Editing a nanobody against ThiS

The target is the bacterial sulfur carrier protein ThiS: MIELTVNGTPKPLPAPCVLRKALDELGFQGRHFAVAINGRFVPRHQYEAFHIEGGEALEVLSPMQGG

The starting nanobody, numbered sequentially along its chain rather than by an antibody scheme, is: QVQLQESGGGLVQAGGSLRLSCAASGNISSILVVGWYRQAPGKERELVASILSNGRTYYADSVKGRFTISRDNAKNTVYLQMNSLKPEDTAVYYCAAIDLDSGSGNRSEPEAYDYWGQGTQVTVSS

Here is the predicted structure of the unmutated complex.
């Protein structure tokens, strides 16, 4: 088990994994958000390559006005 | 695109207060982050405060406890309330925003911001 924060809330994951898998486990589907890790946005095309090791602060952000 | 317009700057004595406004217009439906930056003469632009679409706020250590960022979605305006002002707060203050579609860079660095206002001068005399 590893732990990270998502929008300020601690969340567990079974094991280290790539960001795409972490988002799926956390219930974030589709394309209407952006993800920052420790304050740095990860481009969507890098979700399959960015590794989550535990301890990261994820910010999963949708637009303020909703579109 | 998106236009950002700052207002509220001016000359104030040390210990005083100012409230800056950042009014957003145009295609604002994809904005994720609004930040206030400042740039003093001879220095690099630095992040002062930011507010994220989820409501979370962040402050530079130098302004914590003195400055408050807030948002009025009905007016599409972000405010920076600046209290207990010091001469070292003297700078041009810029409003900036990050768009959903850009999605790269560090939100604490200016390169991540897609839209910028013209700036408003804040001068704090001792």
């Amino acid at each position: 088990m590893i732990e990270l924060t998502v929008n300020g809330t601690p969340k567990p994951l079974p094991a280290p994994c790539v960001l795409r898998k972490a988002l799926d486990e956390l219930g974030f589907q589709g394309r209407h958000f952006a993800v920052a890790i420790n304050g740095r946005f990860v481009p969507r095309h890098q979700y399959e390559a960015f590794h989550i090791e535990g301890g990261e602060a994820l910010e999963v952000l949708s637009p303020m006005q909703g579109g | 695109q998106v236009q950002l317009q700052e207002s509220g700057g001016g000359l104030v004595q040390a210990g005083g207060s100012l409230r800056l406004s950042c009014a957003a217009s145009g295609n604002i439906s994809s904005i994720l982050v609004v930040g206030w930056y400042r740039q003093a003469p001879g220095k690099e632009r630095e992040l002062v405060a930011s507010i994220l679409s989820n409501g979370r706020t962040y402050y530079a250590d130098s302004v914590k406890g003195r400055f408050t960022i807030s948002r009025d979605n009905a007016k599409n305006t972000v405010y920076l309330q600046m209290n207990s002002l010091k001469p070292e707060d003297t700078a041009v203050y810029y409003c900036a925003a990050i768009d959903l579609d850009s999605g790269s860079g560090n939100r604490s660095e200016p390169e991540a911001y897609d839209y910028w206002g013209q700036g408003t001068q804040v001068t704090v005399s001792s």

Every structure here is a prediction, and every binding outcome is inferred from those predicted interfaces rather than measured.

1. What does Leu100Met, in the binder's CDR3, do to predicted binding? It is computed to be neutral relative to the parent, the best design so far, which at this point is the starting nanobody. Leucine rests against the target's Phe33 and Ala34. Methionine keeps Phe33 and exchanges Ala34 for Pro63, while the binder's Val33 picks up the target's Phe41. One nonpolar chain of similar size seems able to stand in for the other, and the parent keeps its leucine.

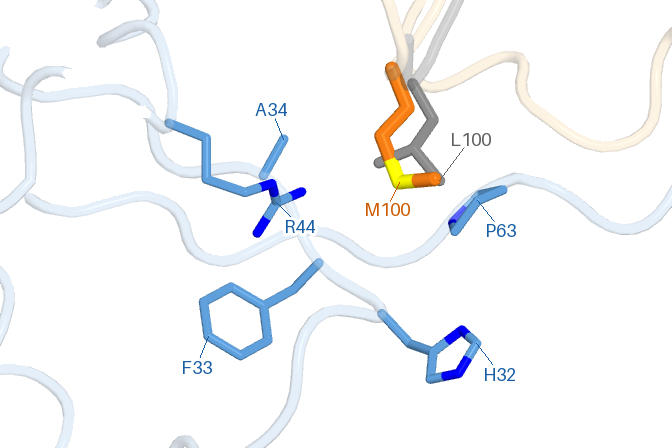
Leu100Met beside the target's His32, Phe33, Ala34, Arg44 and Pro63, with the old side chain in gray, the new one in orange and target residues in blue. Dashes in these pictures mark polar contacts in a single prediction; a bond that most other predictions lack is treated as absent in the text.

2. How does Leu52Met fare in CDR2? This edit is computed to be unfavorable and is dropped. The parent's Leu52 lies against Glu59 and Leu61, both in strand structure on the target. With methionine, the prediction cannot place the binder reliably, so there are no new contacts to compare. Leucine's compact, branched shape may suit this surface better than a longer, more flexible chain does.

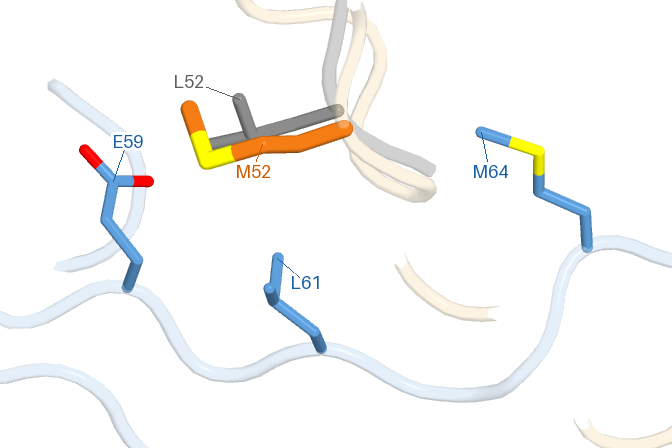
Leu52Met with the target's Glu59, Leu61 and Met64.

3. What follows from Ser29Tyr in CDR1? The computed effect is negligible. Serine only grazes Pro63 and Gln65 near the target's C-terminus, whereas the much larger tyrosine settles against Gln65. Contact with a polar side chain at the edge of the interface probably buries too little to matter, and Ser29 stays.

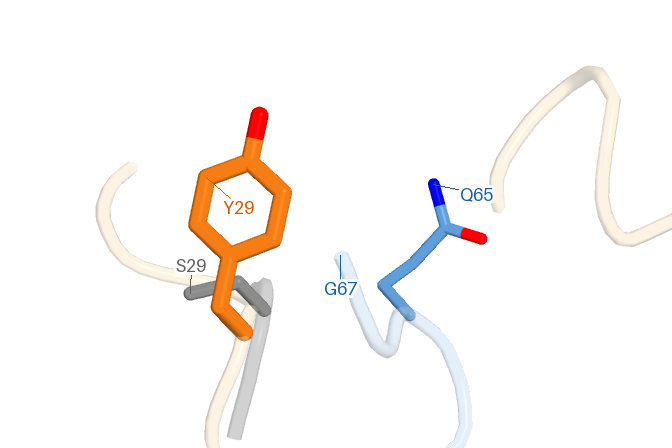
Ser29Tyr with the target's Gln65 and Gly67.

4. And Ser30Tyr, one position along the same loop? It too is computed to be neutral. The serine just brushes the target's Pro63. Tyrosine reaches the target's His32, and the binder's Val33 gains contact with Phe41. Aromatic rings can pair well with histidine, but these added contacts bring no clear predicted benefit, so the parent is unchanged.

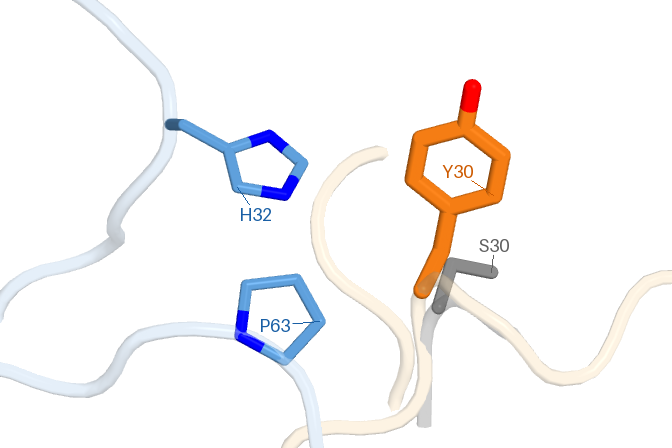
Ser30Tyr with the target's His32 and Pro63.

5. What is the effect of Gly103Ala in CDR3? The edit is computed to be favorable, and this variant becomes the parent. Glycine, which has no side chain, only skims the target's Phe41, Val42 and Pro43. Alanine makes a definite contact with Phe41. Its methyl group plausibly covers a little more of that hydrophobic ring, and because alanine allows fewer backbone conformations than glycine, it may also steady the loop.

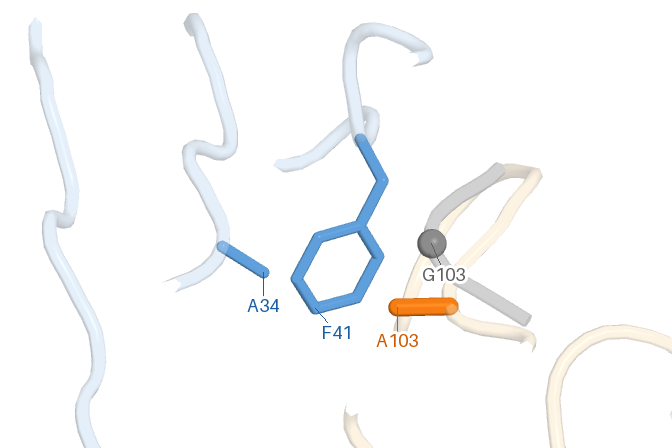
Gly103Ala with the target's Ala34 and Phe41.

6. How does Gly105Pro, also in CDR3, compare with the new parent? It is computed to be strongly unfavorable. The binder's Gly105 forms a backbone-to-backbone hydrogen bond with the target's Phe41, and the proline variant yields no dependable binding arrangement. Proline lacks an amide hydrogen to donate, and its ring restricts the backbone. Either property could upset this close main-chain pairing. Glycine is retained.

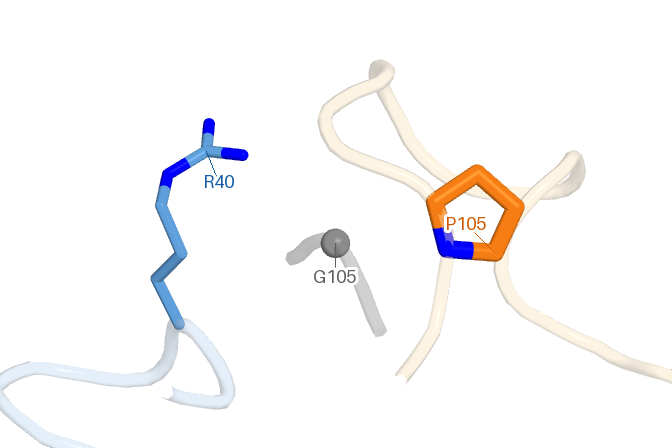
Gly105Pro, with the variant superimposed on the parent's pose, shown with the target's Arg40.

7. What happens with Ser104Asn, in the same stretch of CDR3? Computed binding is essentially unchanged. Serine makes only glancing contact with the target's Phe41, and asparagine is just as marginal against Phe41 and Pro43. Neither polar side chain finds a hydrogen-bonding partner on the target, which may be why the exchange matters so little. The edit is not carried forward.

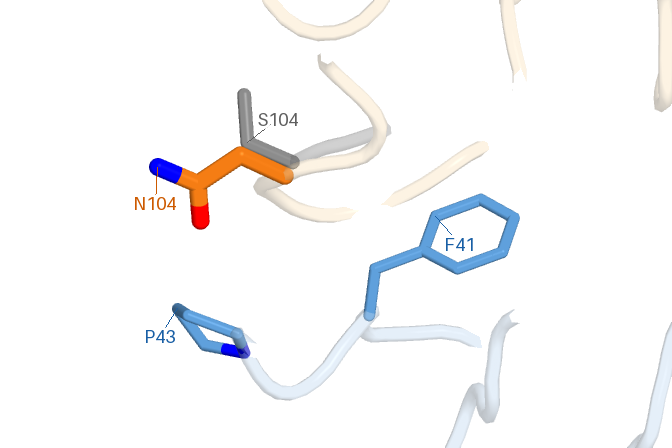
Ser104Asn with the target's Phe41 and Pro43.

8. What does Leu52Phe do in CDR2? The result is computed to be very unfavorable, and Leu52 stays. In place of leucine's fit against the target's Glu59 and Leu61, the prediction offers no trustworthy complex. Methionine and phenylalanine are both hydrophobic and both fall short here, so nonpolar character alone seems insufficient. The site probably selects for shape, with a broad, rigid ring especially hard to accommodate.

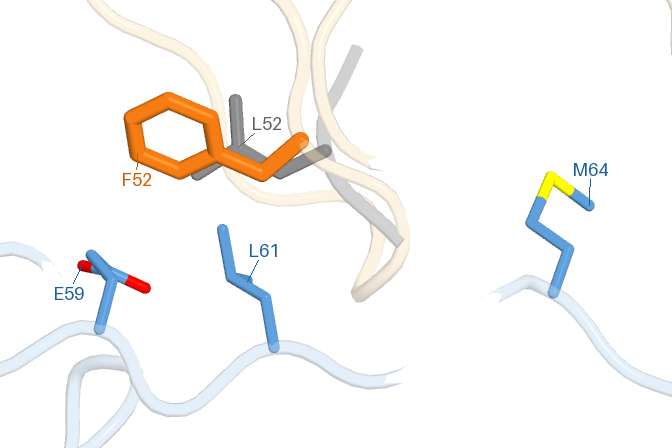
Leu52Phe with the target's Glu59, Leu61 and Met64.

9. How does Leu100Trp turn out in CDR3? It is computed to be unfavorable by a wide margin and is discarded. In the current parent, Leu100 touches the target's Phe33, Ala34 and Pro63. Tryptophan keeps Pro63 but leaves Phe33 and Ala34, reaching instead to Arg44 in a target helix. Elsewhere, the binder's Val33 gains Phe41, while its Asn54 no longer rests against the target's Asn7. The double ring may be too large for leucine's place and may shift the binder slightly.

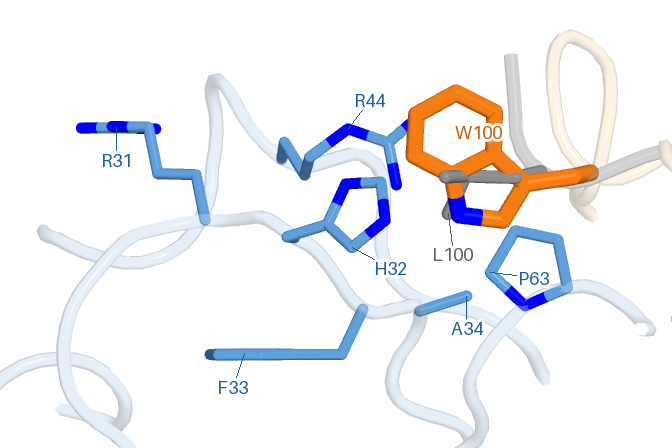
Leu100Trp with the target's Arg31, His32, Phe33, Ala34, Arg44 and Pro63.

10. What about Leu100Tyr at the same position? This is computed to be unfavorable, though less so than tryptophan. Tyrosine keeps leucine's contacts with the target's Phe33, Ala34 and Pro63, adds His32 and Arg44, and forms a hydrogen bond to Arg44. The local contacts therefore do not explain the outcome. One clue is that the binder's Asn54 again loses its close fit against the target's Asn7, so making room for the ring may carry a cost elsewhere. The parent stands.

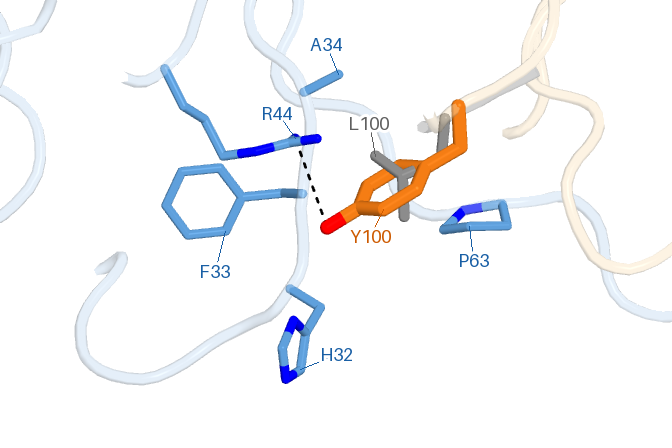
Leu100Tyr with the target's His32, Phe33, Ala34, Arg44 and Pro63.

11. What comes of Leu32Phe in CDR1? The edit is computed to be highly unfavorable and is set aside. The parent's Leu32 nestles against the target's Leu61, Ser62 and Pro63, where a strand gives way to the C-terminal loop. With phenylalanine, the binder's position on the target becomes uncertain. Crowding by the larger ring is a reasonable inference, although no reliable structure is available to show it.

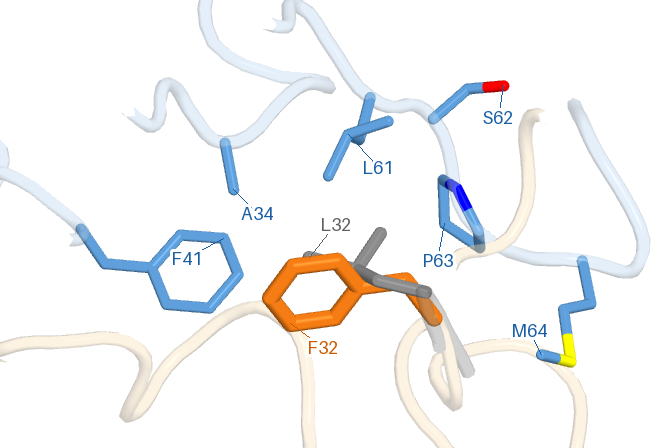
Leu32Phe with the target's Ala34, Phe41, Leu61, Ser62, Pro63 and Met64.

12. How does the neighboring edit, Ile31Met, fare? It is computed to make no appreciable difference. The binder's Ile31 meets the target's Met64 through a hydrogen bond between their backbones, and methionine preserves that bond. Because the interaction uses main-chain atoms, the choice between these side chains probably matters little. The parent keeps isoleucine.

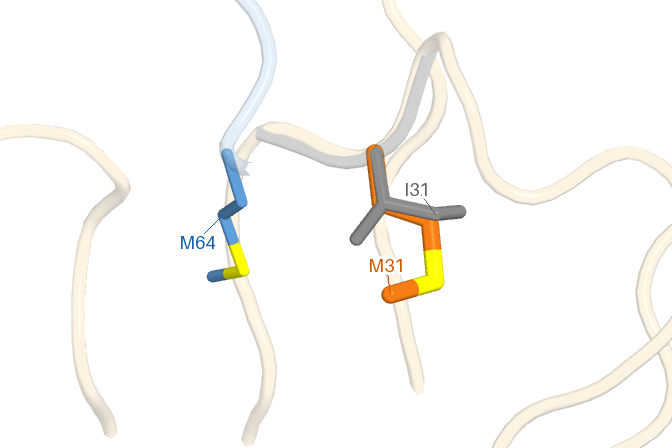
Ile31Met with the target's Met64.

13. What does Arg107Tyr do in CDR3? On balance it is computed to be neutral. Arginine lies against the target's Gly39, bonds to it backbone to backbone, and forms a salt bridge with Glu59. Tyrosine keeps the Gly39 interactions and adds Ala36 and Phe41, but cannot make the salt bridge. Glu59 changes partners, losing its hydrogen bond with the binder's Tyr58 while gaining one with Asn54 and a salt bridge with Arg56. These replacements and the new ring contacts may offset the losses. Arg107 remains.

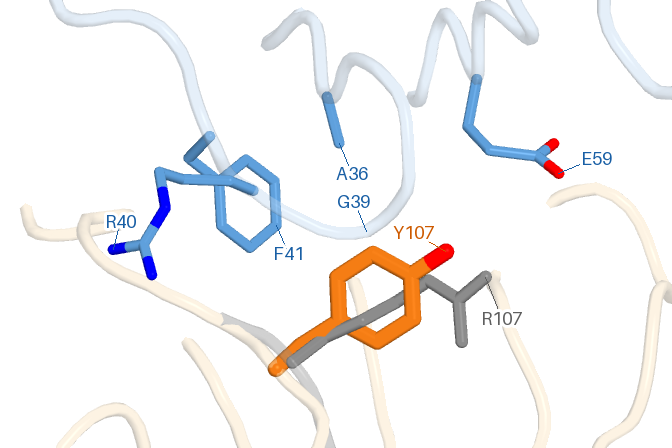
Arg107Tyr with the target's Ala36, Gly39, Arg40, Phe41 and Glu59.

14. What is the result of Tyr58Leu in CDR2? It is computed to be markedly unfavorable, so tyrosine stays. Tyr58 forms a hydrogen bond with the target's Glu59, whereas the shorter, nonpolar leucine makes no lasting contact with the target. The binder's Asn54 and Arg56 again engage Glu59, and its Val33 gains Phe41. However, Asn54 no longer rests against the target's Asn7, and Arg107 loses its hold on Gly39, including the backbone bond. Since the Tyr58 hydrogen bond also disappears in trial 13 without a clear penalty, the wider rearrangement may matter more than that bond alone.

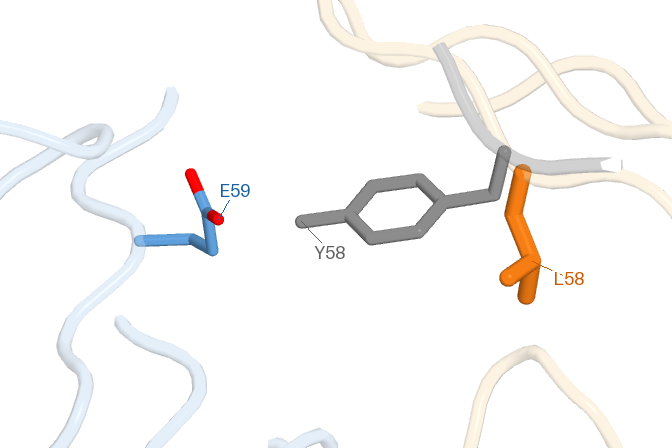
Tyr58Leu with the target's Glu59.

15. How does Leu32Ile compare with the parent in CDR1? This edit is computed to be favorable and is carried forward with Gly103Ala as the new parent. In the preceding parent, leucine touches the target's Leu61, Ser62 and Pro63. Isoleucine keeps Leu61 and Ser62 and trades Pro63 for Phe41, which the binder's Arg107 now contacts too. Isoleucine is the same size as leucine but branches closer to the backbone. That shape appears to reach Phe41 without the bulk that phenylalanine brings.

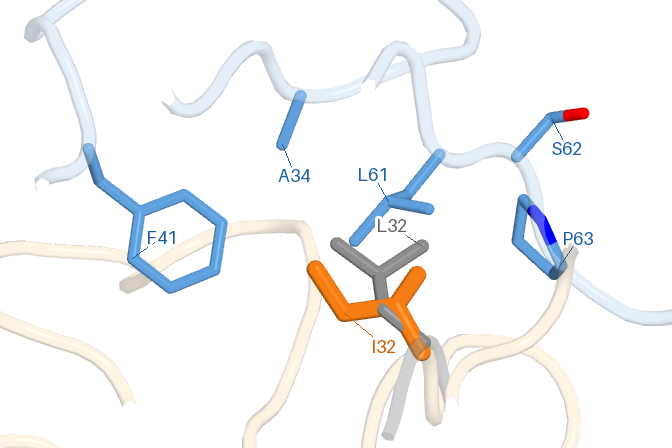
Leu32Ile with the target's Ala34, Phe41, Leu61, Ser62 and Pro63.

16. What does Leu100Phe do in CDR3 of this parent? It is computed to be unfavorable and is not kept. Leucine now touches the target's Phe33 and Pro63. Phenylalanine retains these and adds His32, Ala34 and Arg44, but the binder's Arg107 loses contact with Phe41. As with tyrosine, a broader local footprint does not give a better prediction. Each aromatic residue tried here reaches Arg44 and coincides with a lost contact elsewhere, which suggests that a ring disturbs the overall fit in a way methionine does not.

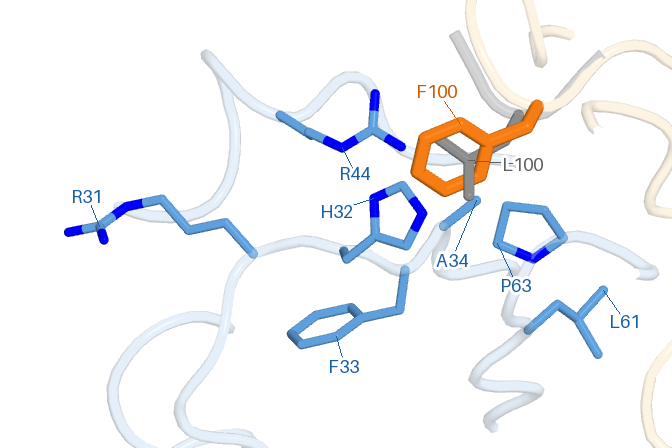
Leu100Phe with the target's Arg31, His32, Phe33, Ala34, Arg44, Leu61 and Pro63.

The best design overall carries Leu32Ile + Gly103Ala. Its computed binding is far more favorable than that of the starting nanobody, although its interface is predicted with only moderate confidence.

Its sequence is: QVQLQESGGGLVQAGGSLRLSCAASGNISSIIVVGWYRQAPGKERELVASILSNGRTYYADSVKGRFTISRDNAKNTVYLQMNSLKPEDTAVYYCAAIDLDSASGNRSEPEAYDYWGQGTQVTVSS

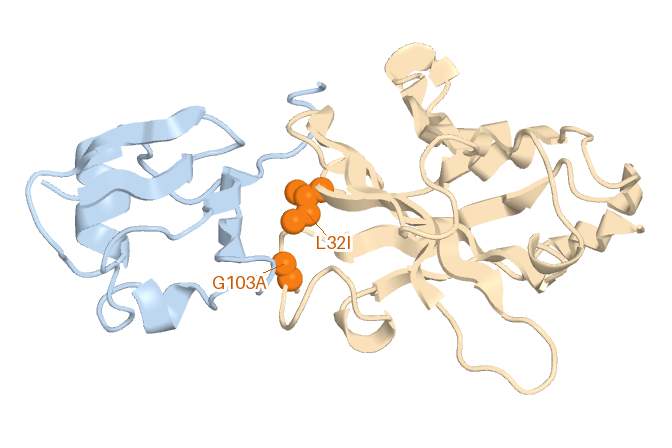
The whole final complex, with the target in pale blue, the binder in pale orange and the side chains that differ from the start as orange spheres.

Against ThiS, the predictions favor close, compact coverage of the target's Phe41 and Leu61. The binder's Ile32 touches both, while its Ile98, Ala103 and Arg107 also gather around Phe41. Both retained edits add contact with that ring with little or no added bulk. Among the residues tried, the binder does best with isoleucine at 32, alanine at 103 and leucine at 52, against the target's Glu59 and Leu61. Position 100, beside the target's Phe33 and Pro63, suits a nonaromatic hydrophobic residue such as leucine or methionine.

Polar contacts surround this core. The binder's Gly105 and Arg107 pair with the target backbone at Phe41 and Gly39, its Ser53 bonds to the backbone of Ser62, and its Asn54 bonds to Asn7. The target's Glu59 has polar partners in the binder's Tyr58 and Arg107, though tyrosine is tolerated at 107. The edits tried at binder positions 29, 30, 31 and 104 make little computed difference. The predictions favor keeping aromatic rings out of positions 32, 52 and 100, and avoiding methionine at 52, proline at 105 and leucine in place of Tyr58.